Biochemist: A tyrosine on one of the target's helices sits where the CDR loops of our nanobody converge. The target is a selenoprotein from Sulfolobaceae, or possibly one domain of it.

The target sequence is: MHSVKIVYCRPCGYLDRAINLARDILAYFENVEVTLEQGKNGIFDVYLNGELIFSRYQEKRFPEHEEILKQIGKKVIIS

The starting nanobody is: QVQLQESGGGLEQPGGSLRLSCATSGVISSIIQEGWYRQAPGKQRELVATFFVFDIEVYADFVEGRFTISRDNAKNTVYLQMNGLRPEDTAVYYCHAKRRDFETGRFSDYWGQGTQVTVSS

Predicted starting complex, target first:
Amino acid sequence: MHSVKIVYCRPCGYLDRAINLARDILAYFENVEVTLEQGKNGIFDVYLNGELIFSRYQEKRFPEHEEILKQIGKKVIIS
Amino acid sequence: QVQLQESGGGLEQPGGSLRLSCATSGVISSIIQEGWYRQAPGKQRELVATFFVFDIEVYADFVEGRFTISRDNAKNTVYLQMNGLRPEDTAVYYCHAKRRDFETGRFSDYWGQGTQVTVSS
């Protein structure tokens, strides 16, 4: 079982973005759990098994779903 | 629903090459993963190489660049080119497909019957 955590700024209005990303993750991966965690200050971070794989702070943008799904796929399929 | 048929196995010398083929038929829409696993006697089945959606190709670490997965979509066929064969590569090689039914949300795994690859010591 792999875990994905999405930390999203709730007061910024990022909830729908987080939900839509979670939906796509669950659509392609059978053995993945997704946790949504509320945050603030413009955060939009994605963790895979505790490892940060995307940060809006670092990238200065929101993730495309395909790039997140590719990173998850590479880890999930190997294991 | 999905049928997989492997071919191309056989006996080779160390350093030799083989090319495995897997023809896919049946309901092939919504296949999200398609590739190769292997199982040696007394060992667990392990990934060798697979396609996954989004143009992802995944190789196990032990492949070390010796094997290449490819496909011909017109023939619904996936290939495994195996170069630099070693005695440790001796196993039954299985074609595998995973399908996602987006209407029901169900995942299904399909396996071929296997093809024996033997590399002499």

How do they fit together?

Structural biologist: Every structure and binding effect here is computed, not measured. Numbering runs sequentially along each chain, without an antibody scheme, so that tyrosine is Tyr28. The binder's Ile32, Val53, Phe54, Phe102 and Phe107 gather around it. CDR3 also meets target Ala27, Phe29 and Glu30, while CDR2 lies along the stretch from target Glu66 to Ile78.

Biochemist: What does F107W do in CDR3?

Structural biologist: It is predicted to be neutral. Tryptophan covers target Tyr28, Phe29 and Glu30 as phenylalanine does, and its larger ring also reaches Ala27. That extra reach brings no clear gain, so the starting sequence remains the best design so far.

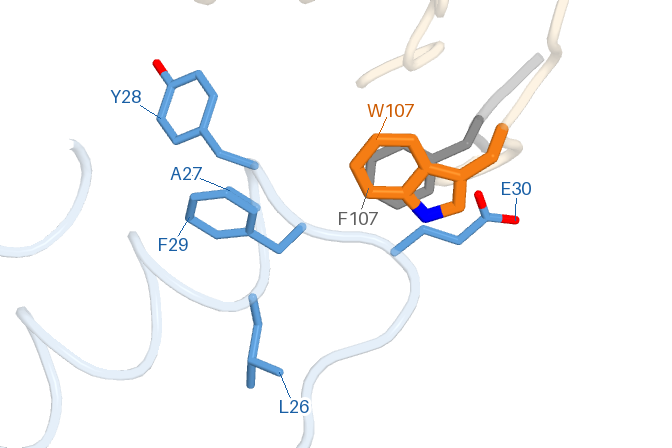
F107W beside target Leu26 to Glu30, with the old side chain gray, the new one orange and target residues blue. Each close-up shows one of several predicted models, with close polar atoms joined by dashes; the text counts only contacts that most of the models share.

Biochemist: And F54Y, in CDR2?

Structural biologist: This swap is expected to help, and it is carried forward. The ring stays against target Glu66 and Leu69, gives up Tyr28 and Lys70, and gains a hydrogen bond to Asp24. Binder Ile56 also picks up Leu69. The likely advantage is that tyrosine offers a hydroxyl to the carboxylate while keeping an aromatic face for packing.

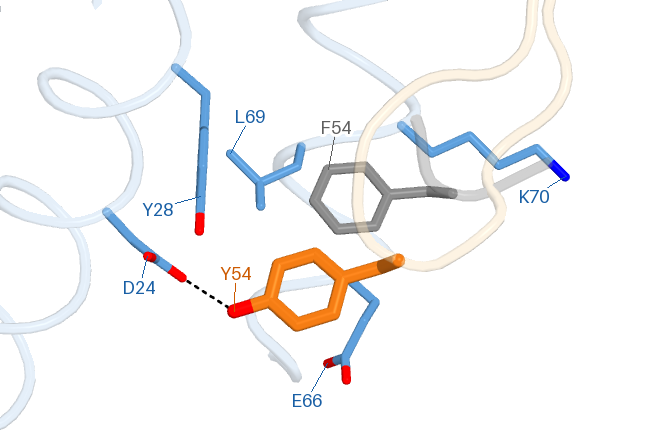
F54Y with target Asp24, Tyr28, Glu66, Leu69 and Lys70.

Biochemist: What about V53F with Y54Q, in the same loop?

Structural biologist: The pair is predicted to be deleterious, and neither is kept. Phe53 extends beyond valine's partner, target Tyr28, to Glu66 and Leu69. Gln54, however, has no stable contact, losing the tyrosine's packing and its bond to Asp24. That loss may outweigh the gain, though the swaps aren't separated.

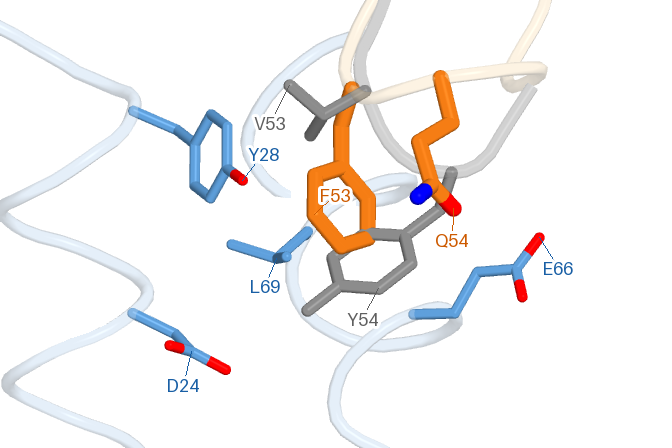
V53F and Y54Q with target Asp24, Tyr28, Glu66 and Leu69.

Biochemist: How does F52L in CDR2 fare alongside F107W?

Structural biologist: Together they are predicted to be beneficial, and both enter the best design so far. Leu52 keeps target Phe29 and Ile77 but leaves Tyr28, while Trp107 covers the same residues as its predecessor. Binder Arg100 stops packing against Ala27. Since F107W alone looks neutral in the starting design, the smaller residue at 52 may fit better, but the effect could need both.

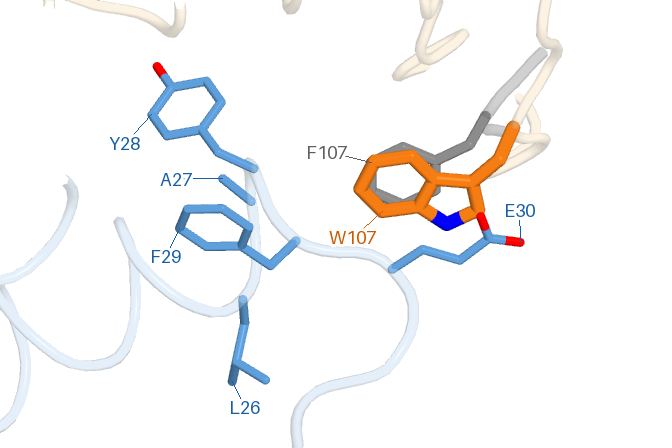
F107W with target Leu26, Ala27, Tyr28, Phe29 and Glu30.

Biochemist: What happens with Y54F on that background?

Structural biologist: Expect it to hurt, so Tyr54 stays. Phenylalanine still rests on target Glu66 and Leu69 and adds Tyr28, but it cannot hydrogen-bond to Asp24. Only the hydroxyl differs, and the comparisons in both directions suggest that this group is worth having.

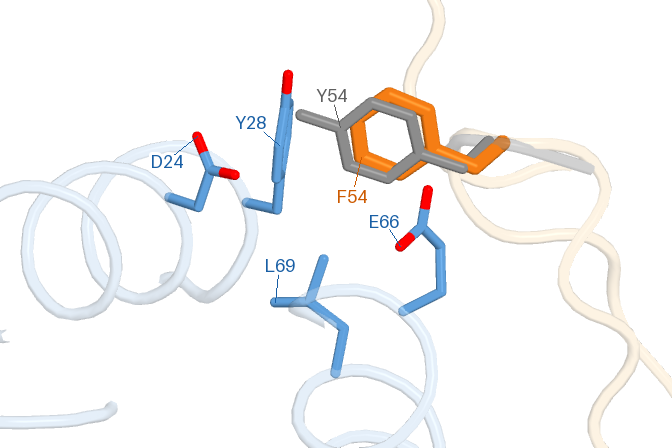
Y54F among target Asp24, Tyr28, Glu66 and Leu69.

Biochemist: And I56D, further along CDR2?

Structural biologist: That variant is predicted to be deleterious and is set aside. Isoleucine lies across target Glu66, Leu69 and Lys70. Aspartate retains only Lys70 and forms a salt bridge with Lys74. Neighboring packing shifts, with gains and losses, and binder Tyr54 loses its bond to Asp24. A surface salt bridge competes with water and probably cannot repay the lost nonpolar contact.

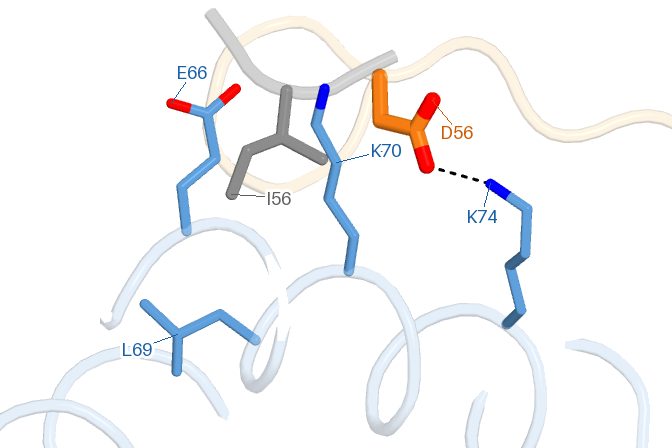
I56D with target Glu66, Leu69, Lys70 and Lys74.

Biochemist: Suppose I32V in CDR1 comes with F102L and W107F in CDR3.

Structural biologist: The combination is expected to hurt, and none of it is retained. Val32 still meets target Tyr28, and Phe107 keeps tryptophan's partners, but Leu102 loses the ring's hold on Ala27 and Tyr28. Binder Arg100 trades its hydrogen bonds to the Leu26 and Ala27 backbone for simple packing on Ala27, and framework Leu47 leaves target Ile78. A loosened CDR3 is plausible, though no single swap can be blamed.

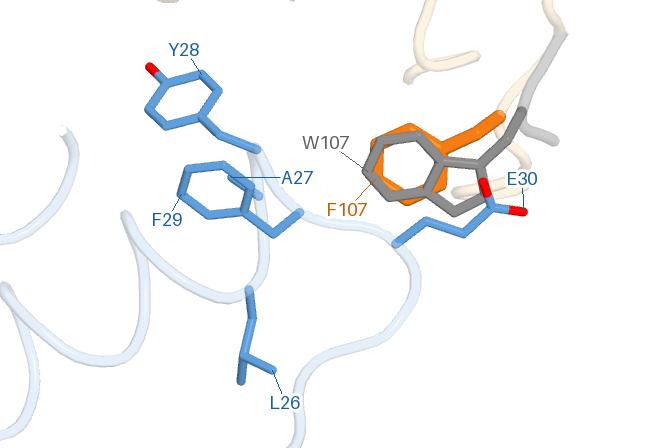
W107F beside target Leu26 to Glu30.

Biochemist: What about I32G, R100K and F102W?

Structural biologist: They are predicted to be strongly deleterious and are dropped. Gly32 has no side chain to lay against target Tyr28. Lys100 only grazes Leu26 and Ala27, where arginine bonds to the backbone, and Trp102 fails to settle on Ala27 and Tyr28. Binder Lys98 gains some packing on Glu30, apparently too little to offset losses in both CDR1 and CDR3.

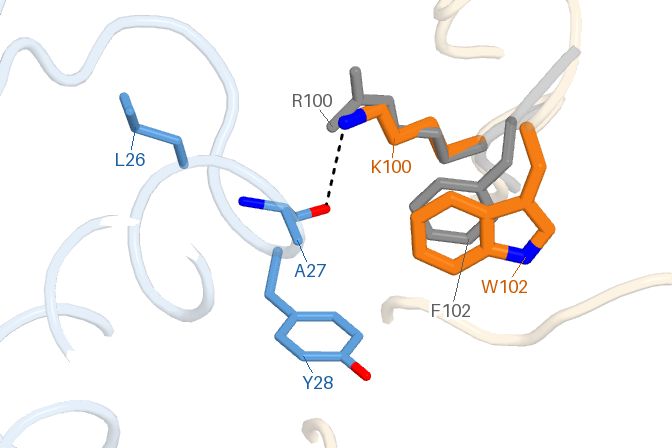
R100K and F102W with target Leu26, Ala27 and Tyr28.

Biochemist: And I32F together with Y54F?

Structural biologist: This pair is expected to hurt badly, so the best design so far stands. Phe32 adds target Ala27 to its Tyr28 contact, while Phe54 again forfeits the Asp24 bond. Binder Arg100 loses its bond to Leu26, and Leu47 comes off Ile78. The setback exceeds that of Y54F alone, suggesting that a bulky ring at 32 adds a cost here.

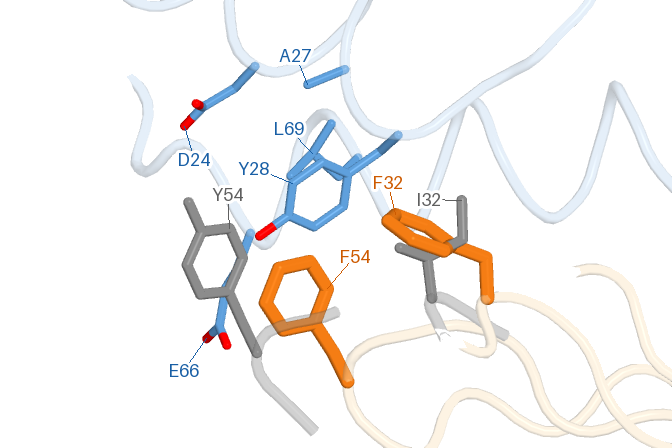
Y54F and I32F with target Asp24, Ala27, Tyr28, Glu66 and Leu69.

Biochemist: What does V58L do in CDR2?

Structural biologist: It is predicted to be beneficial and joins the best design so far. Valine touches target Lys74 and Ile78, whereas leucine settles against Lys70, Gly73 and Ile77. Glycine leaves a shallow hollow on a helix surface, and the longer side chain may fill it better.

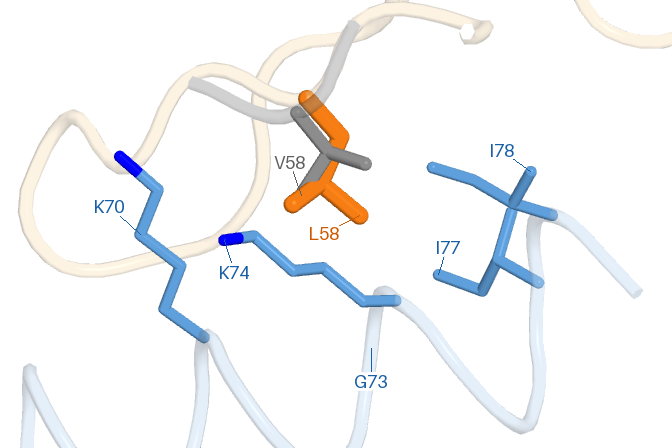
V58L with target Lys70, Gly73, Lys74, Ile77 and Ile78.

Biochemist: How does I32V do by itself?

Structural biologist: The prediction is neutral. Valine leans on target Tyr28 just as isoleucine does, so the extra carbon seems dispensable as long as a branched hydrophobic group meets the ring. With no advantage to the swap, Ile32 stays.

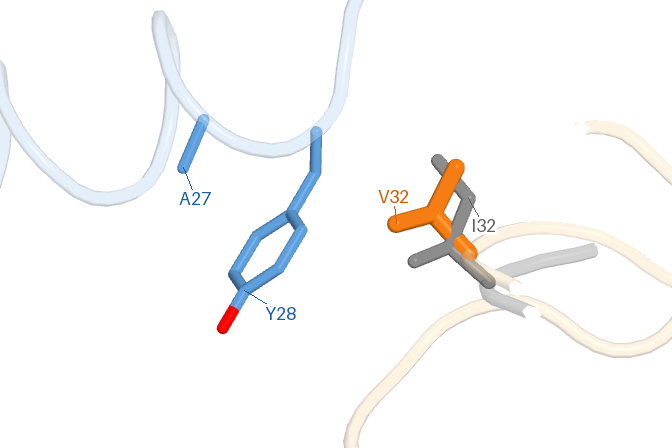
I32V beside target Ala27 and Tyr28.

Biochemist: What about L52I and V53P in CDR2, with R100N in CDR3?

Structural biologist: The set is expected to help, and all three go forward. Ile52 keeps target Phe29 but releases Ile77, Pro53 takes over valine's place on Tyr28, and Asn100 bonds to the backbone of Ala27 without arginine's link to Leu26. Binder Leu58 exchanges Lys70 for Ile78, and Tyr54 loses packing on Asp24 while keeping the hydrogen bond. These contacts don't explain the gain. Proline might steady the loop, but nothing isolates that effect.

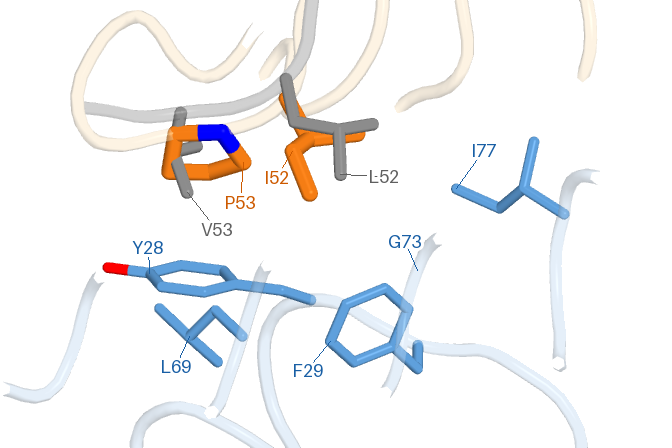
L52I and V53P with target Tyr28, Phe29, Leu69, Gly73 and Ile77.

Biochemist: And N100D?

Structural biologist: That swap is predicted to be strongly deleterious, so Asn100 is retained. Aspartate loses the bond to the target's Ala27 backbone and finds no other lasting contact, and binder Phe102 also comes away from Ala27. Asparagine and arginine can both donate hydrogen bonds to a backbone carbonyl. Charged aspartate cannot, which probably matters more than its similar shape.

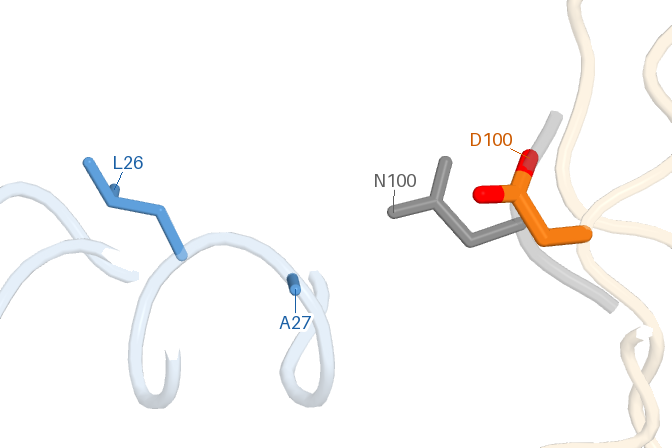
N100D beside target Leu26 and Ala27.

Biochemist: How do P53M and Y59V fare in CDR2?

Structural biologist: They are expected to hurt considerably, and neither is adopted. Met53 still touches target Tyr28, and position 59 only brushes Ile78 either way. Binder Ile52 gains Tyr28 and Ile77, but Tyr54 loses its Asp24 bond and its packing on Glu66 and Leu69. The pair may reshape the loop and so displace a residue that is itself unchanged.

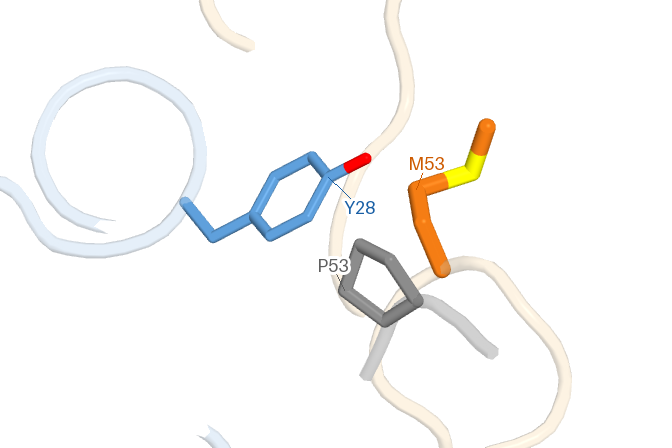
P53M beside target Tyr28.

Biochemist: What does F102Y do in CDR3?

Structural biologist: It is predicted to be neutral, leaving Phe102 in place. Phenylalanine rests on target Ala27, while tyrosine makes only glancing contact with Arg23. The hydroxyl finds no steady partner, and the packing on Ala27 appears to be worth little on this background.

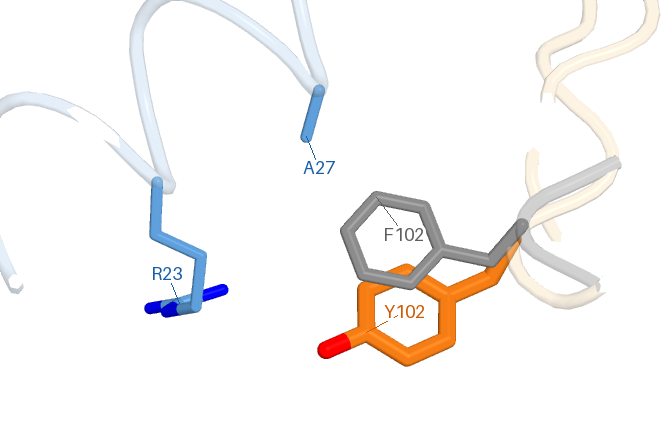
F102Y with target Arg23 and Ala27.

Biochemist: And I32L with the CDR3 swaps K98Q and F102M?

Structural biologist: This variant is predicted to be deleterious and isn't kept. Leu32 and Met102 preserve the contacts with target Tyr28 and Ala27, respectively. Gln98 replaces the salt bridge to Glu30 with a hydrogen bond, and binder Ile56 loses Leu69. Removing the positive charge is a plausible cause, especially with binder Asp109 near Glu30, although the other swaps may contribute.

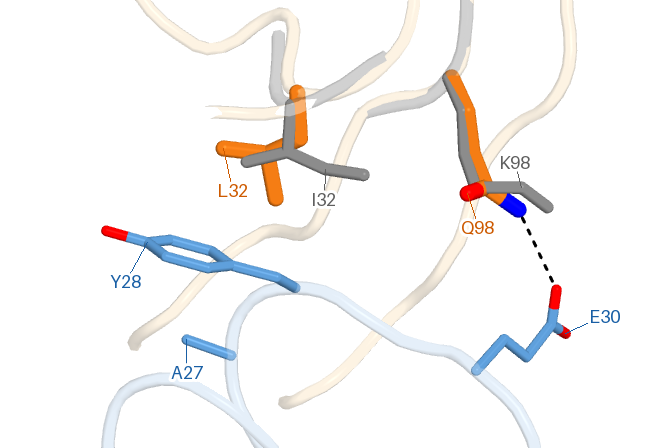
I32L and K98Q with target Ala27, Tyr28 and Glu30.

Biochemist: What happens with I52F?

Structural biologist: Restoring phenylalanine is expected to hurt, so Ile52 stays. The ring touches target Tyr28 and Ile77 as well as isoleucine's partner, Phe29, so lost contact is no explanation. Its bulk may be awkward in this space, which would agree with the earlier variant containing F52L.

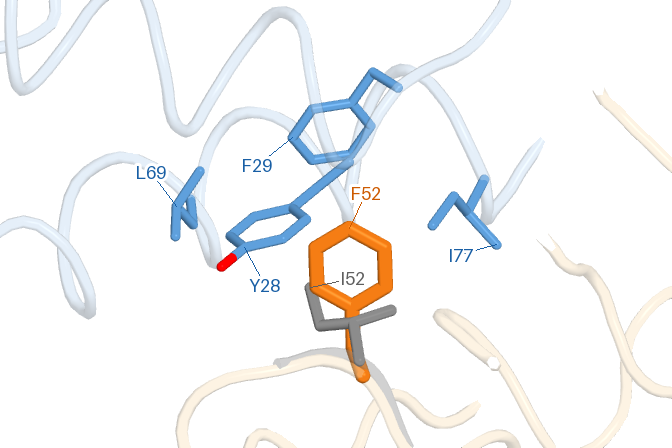
I52F with target Tyr28, Phe29, Leu69 and Ile77.

Biochemist: And Y59I?

Structural biologist: A neutral effect is predicted, and Tyr59 remains. Either side chain only skims target Ile78 at the rim of the interface, which probably explains why exchanging an aromatic ring for a branched chain matters so little.

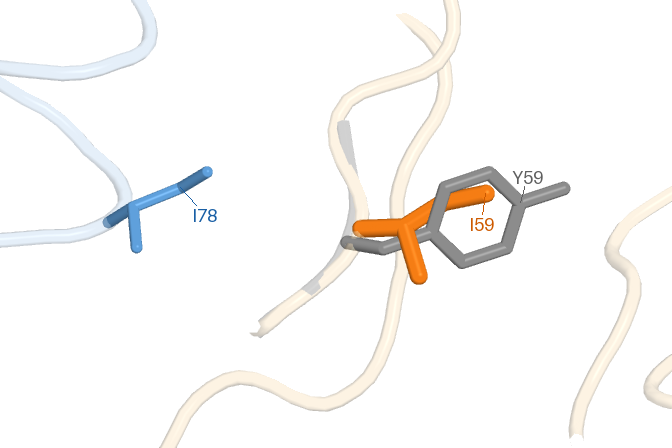
Y59I beside target Ile78.

Biochemist: Which design comes out best overall?

Structural biologist: The one carrying F52I, V53P, F54Y, V58L, R100N and F107W relative to the start. It is predicted to be far better than the starting nanobody, and its interface is modelled with confidence.

Its sequence is: QVQLQESGGGLEQPGGSLRLSCATSGVISSIIQEGWYRQAPGKQRELVATFIPYDIELYADFVEGRFTISRDNAKNTVYLQMNGLRPEDTAVYYCHAKRNDFETGRWSDYWGQGTQVTVSS

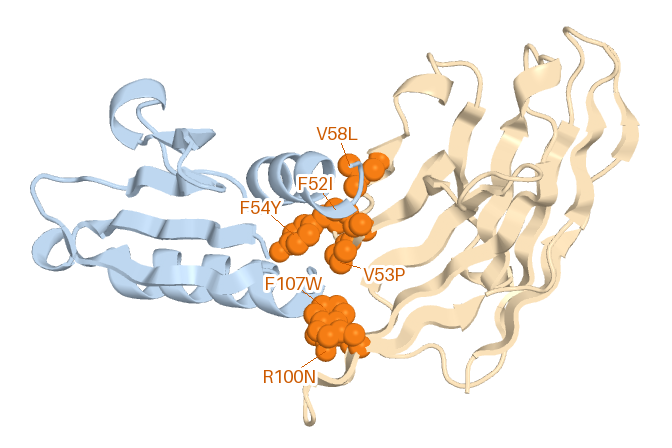
The whole final complex, with the target pale blue, the binder pale orange and side chains that differ from the start as orange spheres.

Biochemist: So what does this target want from a binder?

Structural biologist: The predictions favor a hydrophobic surround for target Tyr28 and Phe29: isoleucine or valine at binder position 32, a branched aliphatic residue at 52 with proline beside it at 53, and an aromatic ring at 107. Along the target stretch from Glu66 to Ile78, they favor binder Ile56 and Leu58, with Gln33 and Leu47 adding contact at Ile77.

They also favor well-matched polar groups: the Tyr54 hydroxyl for target Asp24, a donor such as asparagine or arginine at 100 for the Ala27 backbone, and probably Lys98 for Glu30. Binder position 59 tolerates isoleucine, and 102 tolerates tyrosine.

They disfavor aspartate at 56 or 100, phenylalanine at 52 and loss of the hydroxyl at 54. Less certainly, because those swaps come in groups, they argue against glycine or a large ring at 32 and against CDR2 changes that pull Tyr54 away from its partners.